# Substitutions in a minibinder against large ribosomal subunit protein bL21c

The target is large ribosomal subunit protein bL21c: MDYAIIEASGRQYWIEPKNFININRIPIKTGSTLEIRRILFVKKEESIFIGQPYLNQFKIKATVGKHFLGPKLVVFKMKPKKKYKRKSGHRQQLSRLVINTIES

The starting minibinder is: GIEEKFEKIREYFKIENPTAEDAYEVIKLLLQIIREARARGISDEEIIREMQKLLAELKSNMDSYSPQQRRVVRAVEEVIEQMAAGKINQ

The two are predicted to dock like this:
Amino acid sequence: MDYAIIEASGRQYWIEPKNFININRIPIKTGSTLEIRRILFVKKEESIFIGQPYLNQFKIKATVGKHFLGPKLVVFKMKPKKKYKRKSGHRQQLSRLVINTIES
Amino acid sequence: GIEEKFEKIREYFKIENPTAEDAYEVIKLLLQIIREARARGISDEEIIREMQKLLAELKSNMDSYSPQQRRVVRAVEEVIEQMAAGKINQ
Repeated sequence: MDYAIIEASGRQYWIEPKNFININRIPIKTGSTLEIRRILFVKKEESIFIGQPYLNQFKIKATVGKHFLGPKLVVFKMKPKKKYKRKSGHRQQLSRLVINTIES
Repeated sequence: GIEEKFEKIREYFKIENPTAEDAYEVIKLLLQIIREARARGISDEEIIREMQKLLAELKSNMDSYSPQQRRVVRAVEEVIEQMAAGKINQ
């Protein structure tokens, strides 16, 4: 079972071919392909490869699947003299990346 | 030391919502254990036995782990297999 750990937007993701991850929104059209360059760890066939910190010999191809809003987050603001609880909705803008291949 | 790094690996499997960052830390800890053991003159066979004890402990609790934690158990096993094959130079 092939897999990798990548870095995107300061976060790390465990990825597998033909699966997806949801990352912070990127300004790339749905259906476009892209190459993930910040690869920290790869398991491919019977071998493992550990980056220091990145593995430049690998290419990970992904396709932008959709752009969407994540779950609503509730933010509370409280004033010391009054117990105001005001909901402030925030939804993170996300992009789905479908992982196509891990190539050497 | 080495035992402290083994304990940190065990603590990963107690995390309720582990991240990929936590998982990557486990892999780095295993490599640090290998480097430190070699620097101290501990044989590869001896440190492999200790890592295999850890692996057996993890597998005995497999049913209680999240899907991500189970993937990390597999990664631990794969690192041990590579070391036993003489393929860990980093």

All structures and binding outcomes here are computed predictions, and none comes from an assay.

## Y24K

The starting design is our first parent, the design against which a variant is judged. Y24K puts lysine in binder helix 2, where Tyr24 rests against the target's Ile5 and Leu40. Carrying it, the binder is predicted to bind far worse than the parent. No reliable bound arrangement emerges, probably because a charged, flexible chain covers these hydrophobic residues poorly compared with a ring. Tyr24 stays.

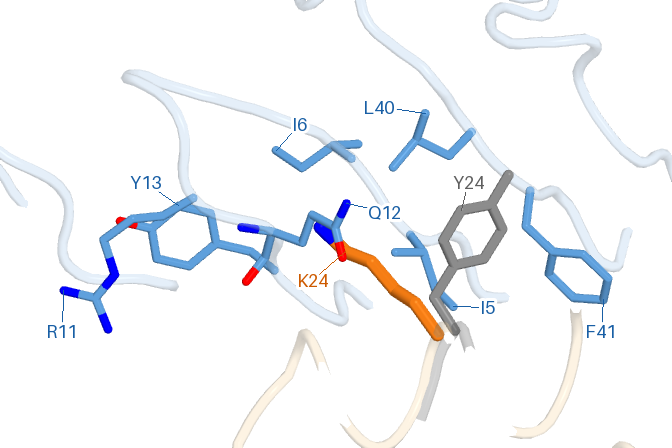
Y24K laid onto the parent's pose near target Ile5, Gln12 and Leu40, with the old side chain gray, the new one orange and target residues blue. The close-ups each come from a single predicted structure, whose polar contacts are dashed; the discussion ignores those that don't recur across predictions.

## Q82Y

Gln82, in binder helix 4, touches target Ile48 and hydrogen-bonds to the backbone of target Glu46. Relative to the parent, Q82Y makes the modelled interaction weaker. Tyrosine still meets Ile48, but the backbone bond disappears, as does the contact of binder Ala20 with target Gln12. The ring seems unable to replace the amide's bonding, and the variant is dropped.

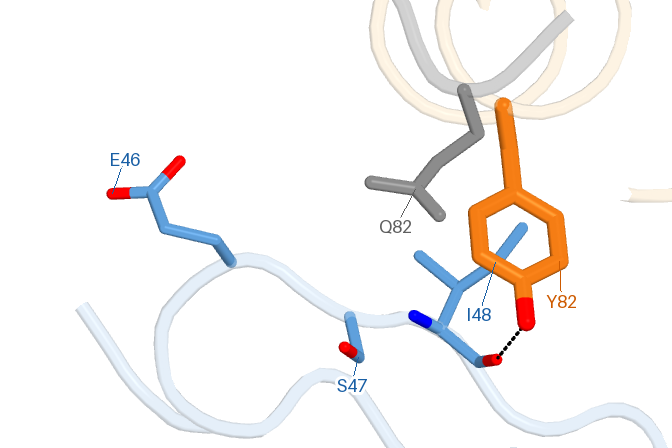
Q82Y beside target Glu46, Ser47 and Ile48.

## E78Q

Binder Glu78, also in helix 4, hydrogen-bonds to target Tyr3 and forms a salt bridge with target Lys43. Our model suggests that E78Q leaves recognition of the target about the same. Glutamine keeps the Tyr3 bond and still touches Lys43, although the salt bridge goes, along with that between binder Arg71 and target Glu16. The negative charge therefore looks dispensable. The parent is retained.

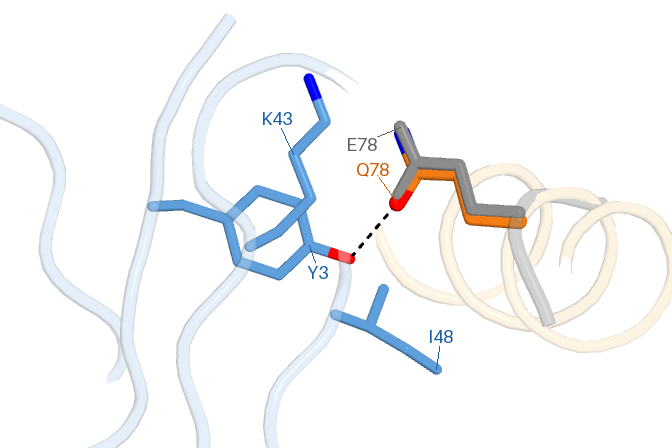
E78Q with target Tyr3, Lys43 and Ile48.

## E78R

E78R reverses the charge of the same binder glutamate, the partner of target Tyr3 and Lys43. The predicted consequence for complex formation is a loss. The binder's placement becomes uncertain, so new contacts cannot be assigned, but repulsion between arginine and Lys43 is a plausible cause. Glu78 remains.

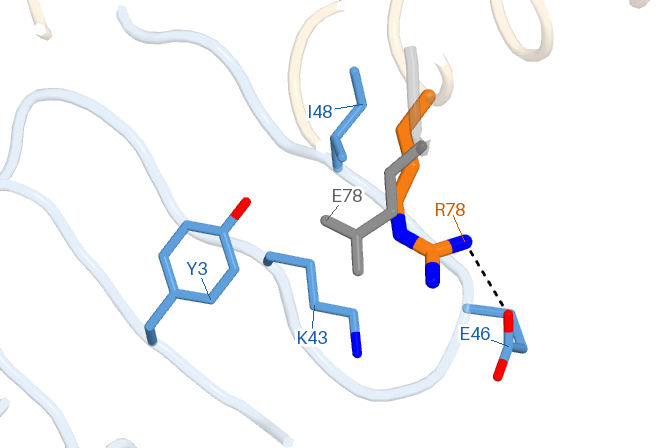
E78R near target Tyr3, Lys43 and Glu46.

## A20L

Ala20, in binder helix 2, sits against Gln12 and Tyr13 on a target strand. With A20L, the design is expected to be a weaker binder than the parent. It finds no dependable docking position, perhaps because a branched side chain needs more room than the helix and strand leave between them. The substitution is discarded.

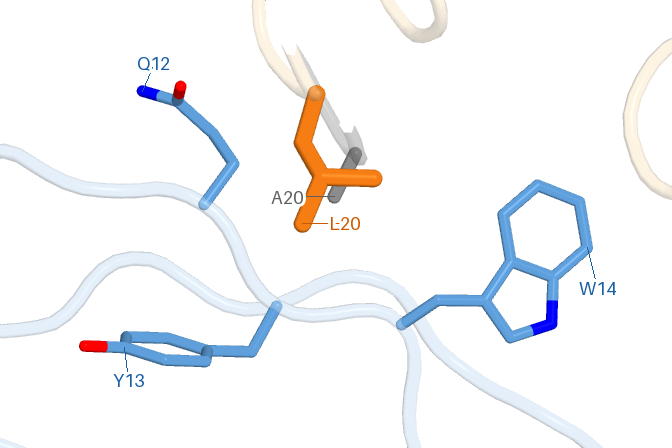
A20L beside target Gln12, Tyr13 and Trp14.

## R71F

In binder helix 4, Arg71 lies against target Trp14 and pairs with target Glu16. R71F yields a binder predicted to grip the target far less firmly than the parent. The complex is too uncertain to interpret in detail, though a rigid ring may be a poor substitute for arginine's flexible reach and charged tip. Arg71 is kept.

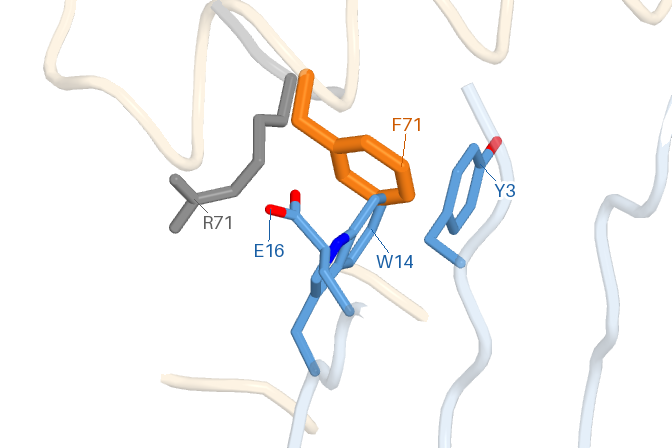
R71F superimposed on the parent's pose, with target Tyr3, Trp14 and Glu16.

## A20R

A20R replaces the binder's methyl group next to target Gln12 and Tyr13 with a long, charged chain. This variant binds worse than the parent in the prediction and is set aside. As with leucine, no convincing pose appears. Since a hydrophobic and a charged residue fare alike, size is the likelier problem.

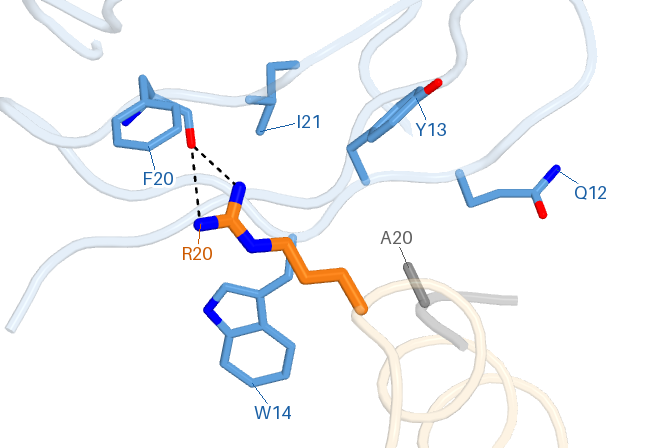
A20R among target Gln12, Tyr13, Trp14, Phe20 and Ile21.

## E78K

E78K places lysine where binder Glu78 engages target Tyr3 and Lys43. The computed interaction is weaker than the parent's. Lysine abandons those partners for target Ile48, while binder Val72 comes to touch target Trp14. Together with E78R, this suggests that positive charge is unwelcome beside Lys43. The parent is unchanged.

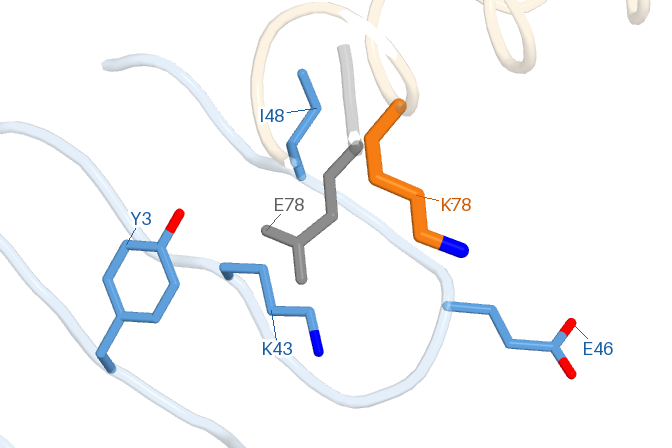
E78K with target Tyr3, Lys43, Glu46 and Ile48.

## Q82N

Q82N keeps the amide but shortens binder Gln82, which contacts target Ile48 and the backbone of target Glu46. Our model suggests that it greatly enhances recognition. Asparagine hydrogen-bonds to the target backbone at Glu46 and Ile48 and nestles against Ser47 and Ile48, while binder Lys87 gains a bond to target Ser47.

The shorter side chain apparently positions its amide, which can both donate and accept hydrogen bonds, to match the exposed backbone. This variant becomes the parent.

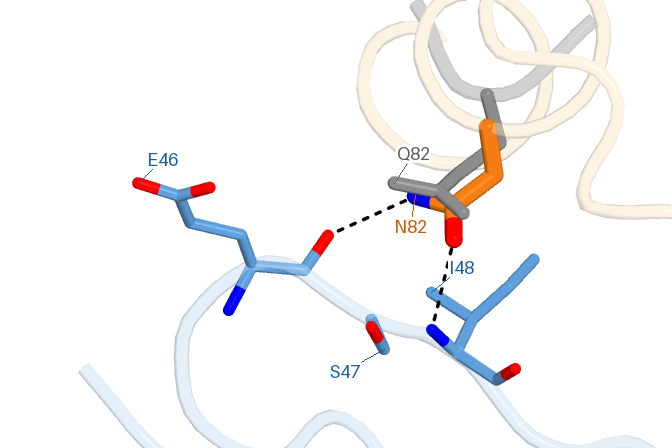
Q82N alongside target Glu46, Ser47 and Ile48.

## E78L

In the new parent, binder Glu78 still bonds to target Tyr3 and Lys43. E78L makes the position hydrophobic, and the predicted result for complex formation is a large loss. Leucine touches target Lys43 and Ile48 but can form neither the hydrogen bond nor the salt bridge. The bonds from binder Asn82 and Lys87 also vanish, so the polar contact at 78 may help align its neighbours. Glu78 stays.

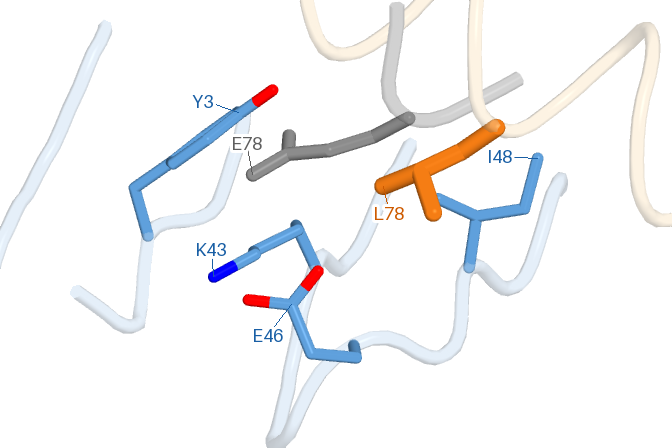
E78L near target Tyr3, Lys43 and Ile48.

## L31W

Leu31, in binder helix 2, contacts target Ile50. Carrying L31W, the design is expected to be a stronger binder than the parent. Tryptophan keeps the same partner and may cover it more fully. Elsewhere, binder Glu21 bonds to the backbone of target Gln12, and binder Ala75 and Glu78 reach target Tyr3 and Ile48 respectively, although binder Lys87 releases target Ser47. The parent now carries Q82N+L31W.

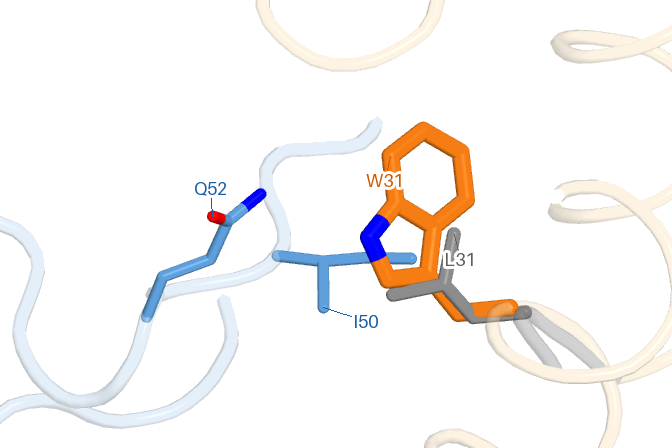
L31W with target Ile50 and Gln52.

## F13L

Phe13, in binder helix 1, makes no lasting contact with the target. F13L yields a binder whose modelled grip is far weaker than the parent's. Leucine makes no lasting contact either. The contacts that arrived with L31W disappear, and binder Tyr24 gains a bond to the backbone of target Gly51. The effect is presumably indirect, perhaps through the packing of the binder's own helices. Phe13 is retained.

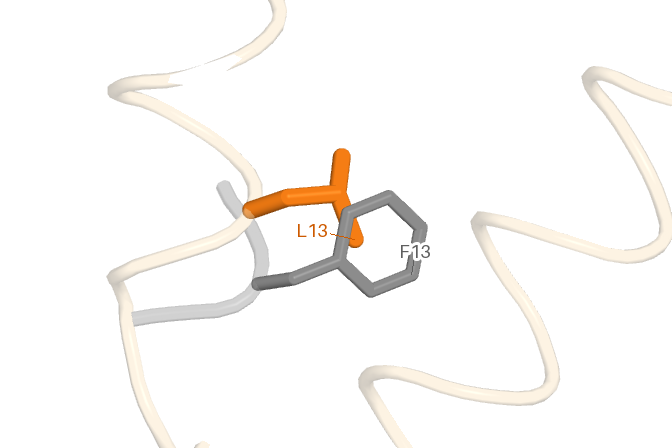
F13L, with no target residue close enough to draw.

## N61K

Asn61, in binder helix 3, has no steady partner on the target. With N61K, the binder is predicted to bind much like the parent. Lysine also stays clear of the interface, which probably explains why the added charge matters little. It is not carried forward.

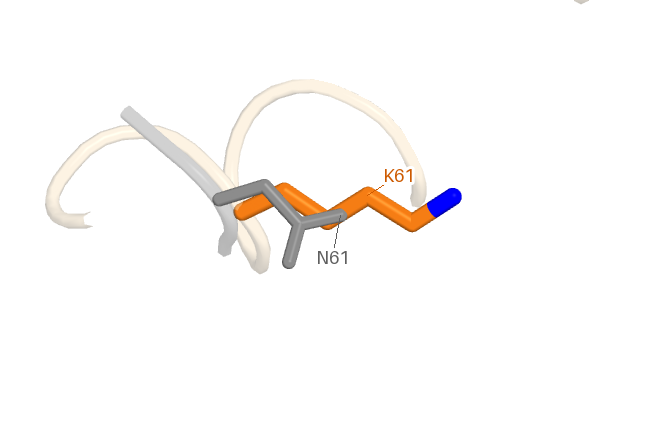
N61K, with no target residue within drawing range.

## A20S

A20S adds a hydroxyl to binder Ala20, which now touches target Gln12, Tyr13 and Trp14. Relative to the parent, the computed interaction is neither clearly stronger nor weaker. Serine bonds to the Trp14 backbone but leaves Gln12. Binder Glu21 also loses its bond to Gln12, and binder Ile27 parts from target Ile50. A small residue seems to fit, with gains and losses balancing. Ala20 stays.

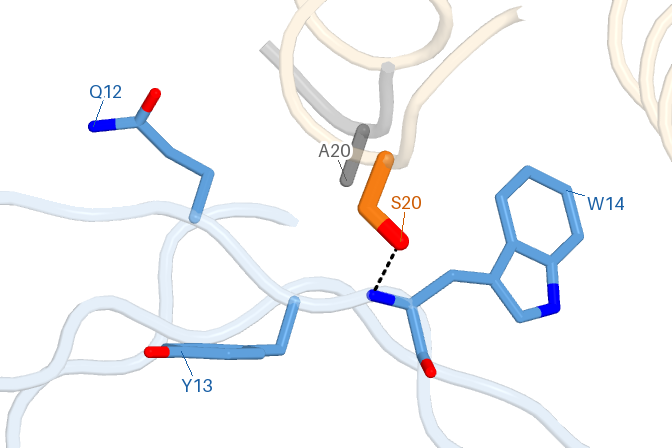
A20S next to target Gln12, Tyr13 and Trp14.

## I27L

Ile27, in binder helix 2, lies against target Phe41 and Ile50. I27L moves its branch point without changing its size, and our model suggests that this severely hinders recognition. Leucine keeps Phe41 but misses Ile50. Binder Glu21 loses its backbone bond, and binder Ala75 and Val79 separate from target Tyr3 and Phe41 respectively. Shape appears to matter here beyond hydrophobicity alone. Ile27 is kept.

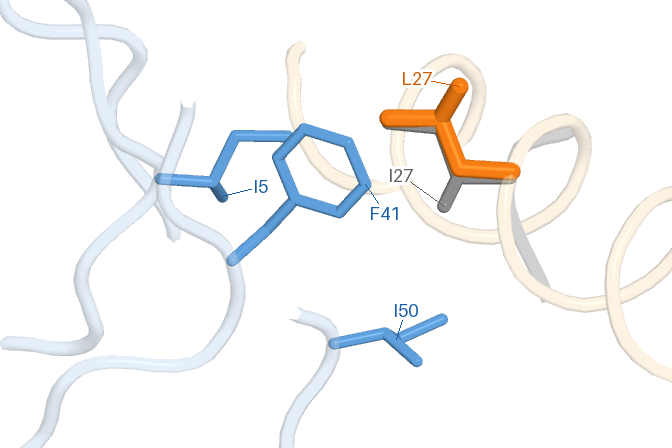
I27L among target Ile5, Phe41 and Ile50.

## V79D

Val79, in binder helix 4, meets target Phe41 and Ile48. For V79D, the predicted consequence is a large loss in complex formation. No trustworthy bound structure results. Burying a carboxylate among these nonpolar residues would probably strip away its water without offering a polar partner. The variant is dropped.

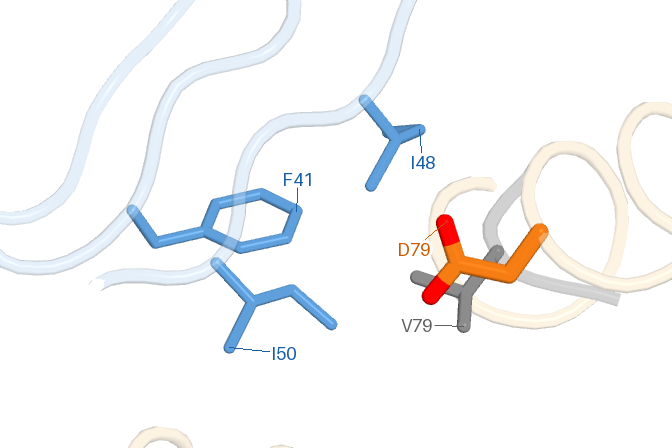
V79D laid onto the parent's pose, with target Phe41, Ile48 and Ile50.

## A20Y

A20Y introduces an aromatic ring where binder Ala20 meets target Gln12, Tyr13 and Trp14. The variant is expected to be a far weaker binder than the parent. Tyrosine retains only Trp14, which binder Val72 and Ala75 now also touch, while other contacts with target Gln12, Ile50 and Tyr3 are lost. Bulk at this position probably displaces the binder, consistent with A20L and A20R. The parent stands.

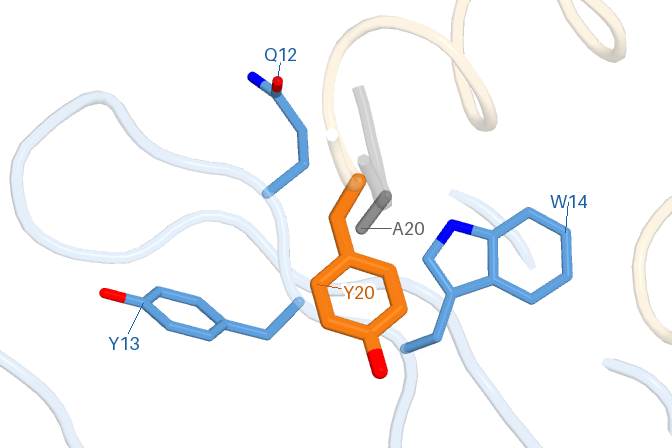
A20Y beside target Gln12, Tyr13 and Trp14.

## R71Q

In this parent, binder Arg71 leans on target Trp14 without a steady salt bridge to target Glu16. R71Q gives a binder predicted to hold the target far less firmly. Glutamine still touches Trp14, joined by binder Val72, but binder Ala20, Ile27 and Ala75 lose target Tyr13, Ile50 and Tyr3 respectively. The local contacts do not explain so large a drop, though arginine's length or charge may matter, as R71F also suggests. Arg71 remains.

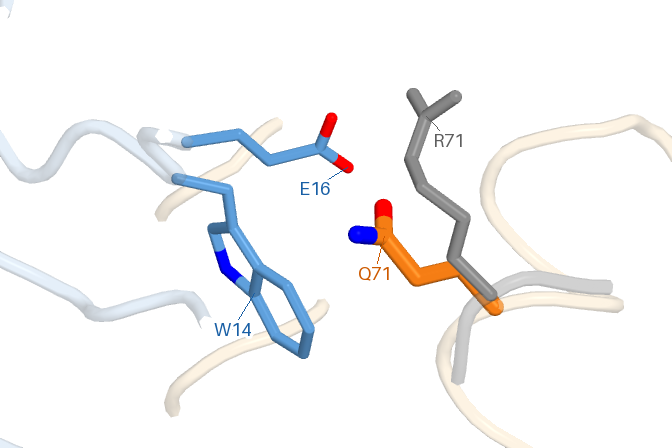
R71Q with target Trp14 and Glu16.

## N89A

Asn89, in the binder's terminal loop, runs along a target strand. Its backbone bonds to that of target Ile48, and it touches target Phe49 and hydrogen-bonds to the backbone of target Ile50. Carrying N89A, the binder is predicted to bind far worse than the parent.

Alanine holds none of these contacts, even the one made through the backbone, so the amide likely anchors the loop. Binder Ile88 and Val79 also lose target Ile48 and Phe41 respectively, and binder Glu81 approaches the similarly charged target Glu46. Asn89 stays.

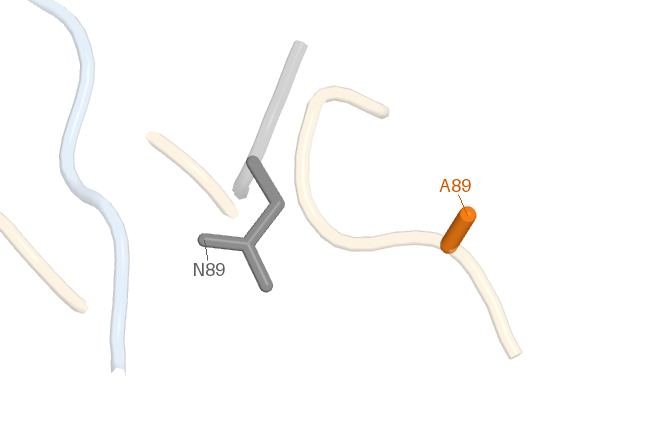
N89A with the parent binder laid onto the new pose and no target residue near enough to draw.

## The final design

The best design overall carries Q82N+L31W and is predicted to bind far better than the starting one.

Its sequence is: GIEEKFEKIREYFKIENPTAEDAYEVIKLLWQIIREARARGISDEEIIREMQKLLAELKSNMDSYSPQQRRVVRAVEEVIENMAAGKINQ

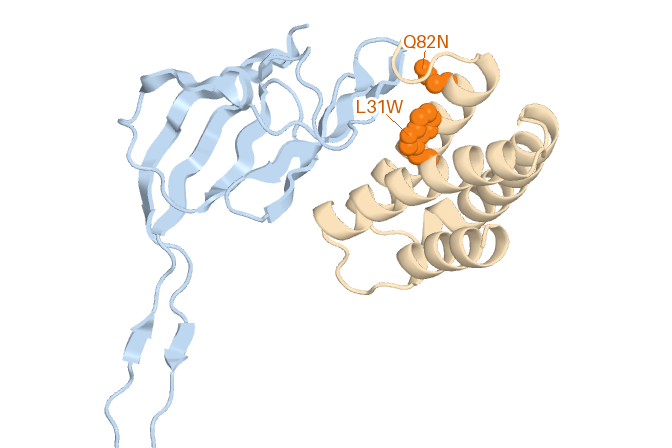
The whole final complex, with the target pale blue, the binder pale orange and the Q82N+L31W side chains as orange spheres.

## What this target wants from a binder

The predictions favor closely fitted hydrophobic cover for the target's strands. Binder Tyr24 covers target Ile5 and Leu40, while binder Ile27, Trp31 and Val79 cover target Phe41, Ile48 and Ile50. Tryptophan is preferred to leucine at 31, whereas lysine at 24, aspartate at 79 and even leucine at 27 are strongly disfavored.

Around that patch, they favor well-placed hydrogen bonds. Asparagines at binder positions 82 and 89 engage the target backbone from Glu46 to Ile50. Binder position 78 suits glutamate or glutamine, which bond to target Tyr3; positive charge and leucine are best avoided there.

Finally, the predictions favor a small residue, alanine or serine, at binder position 20, and arginine at 71 beside target Trp14. They also favor keeping binder Phe13, which seems to support the interface without being part of it.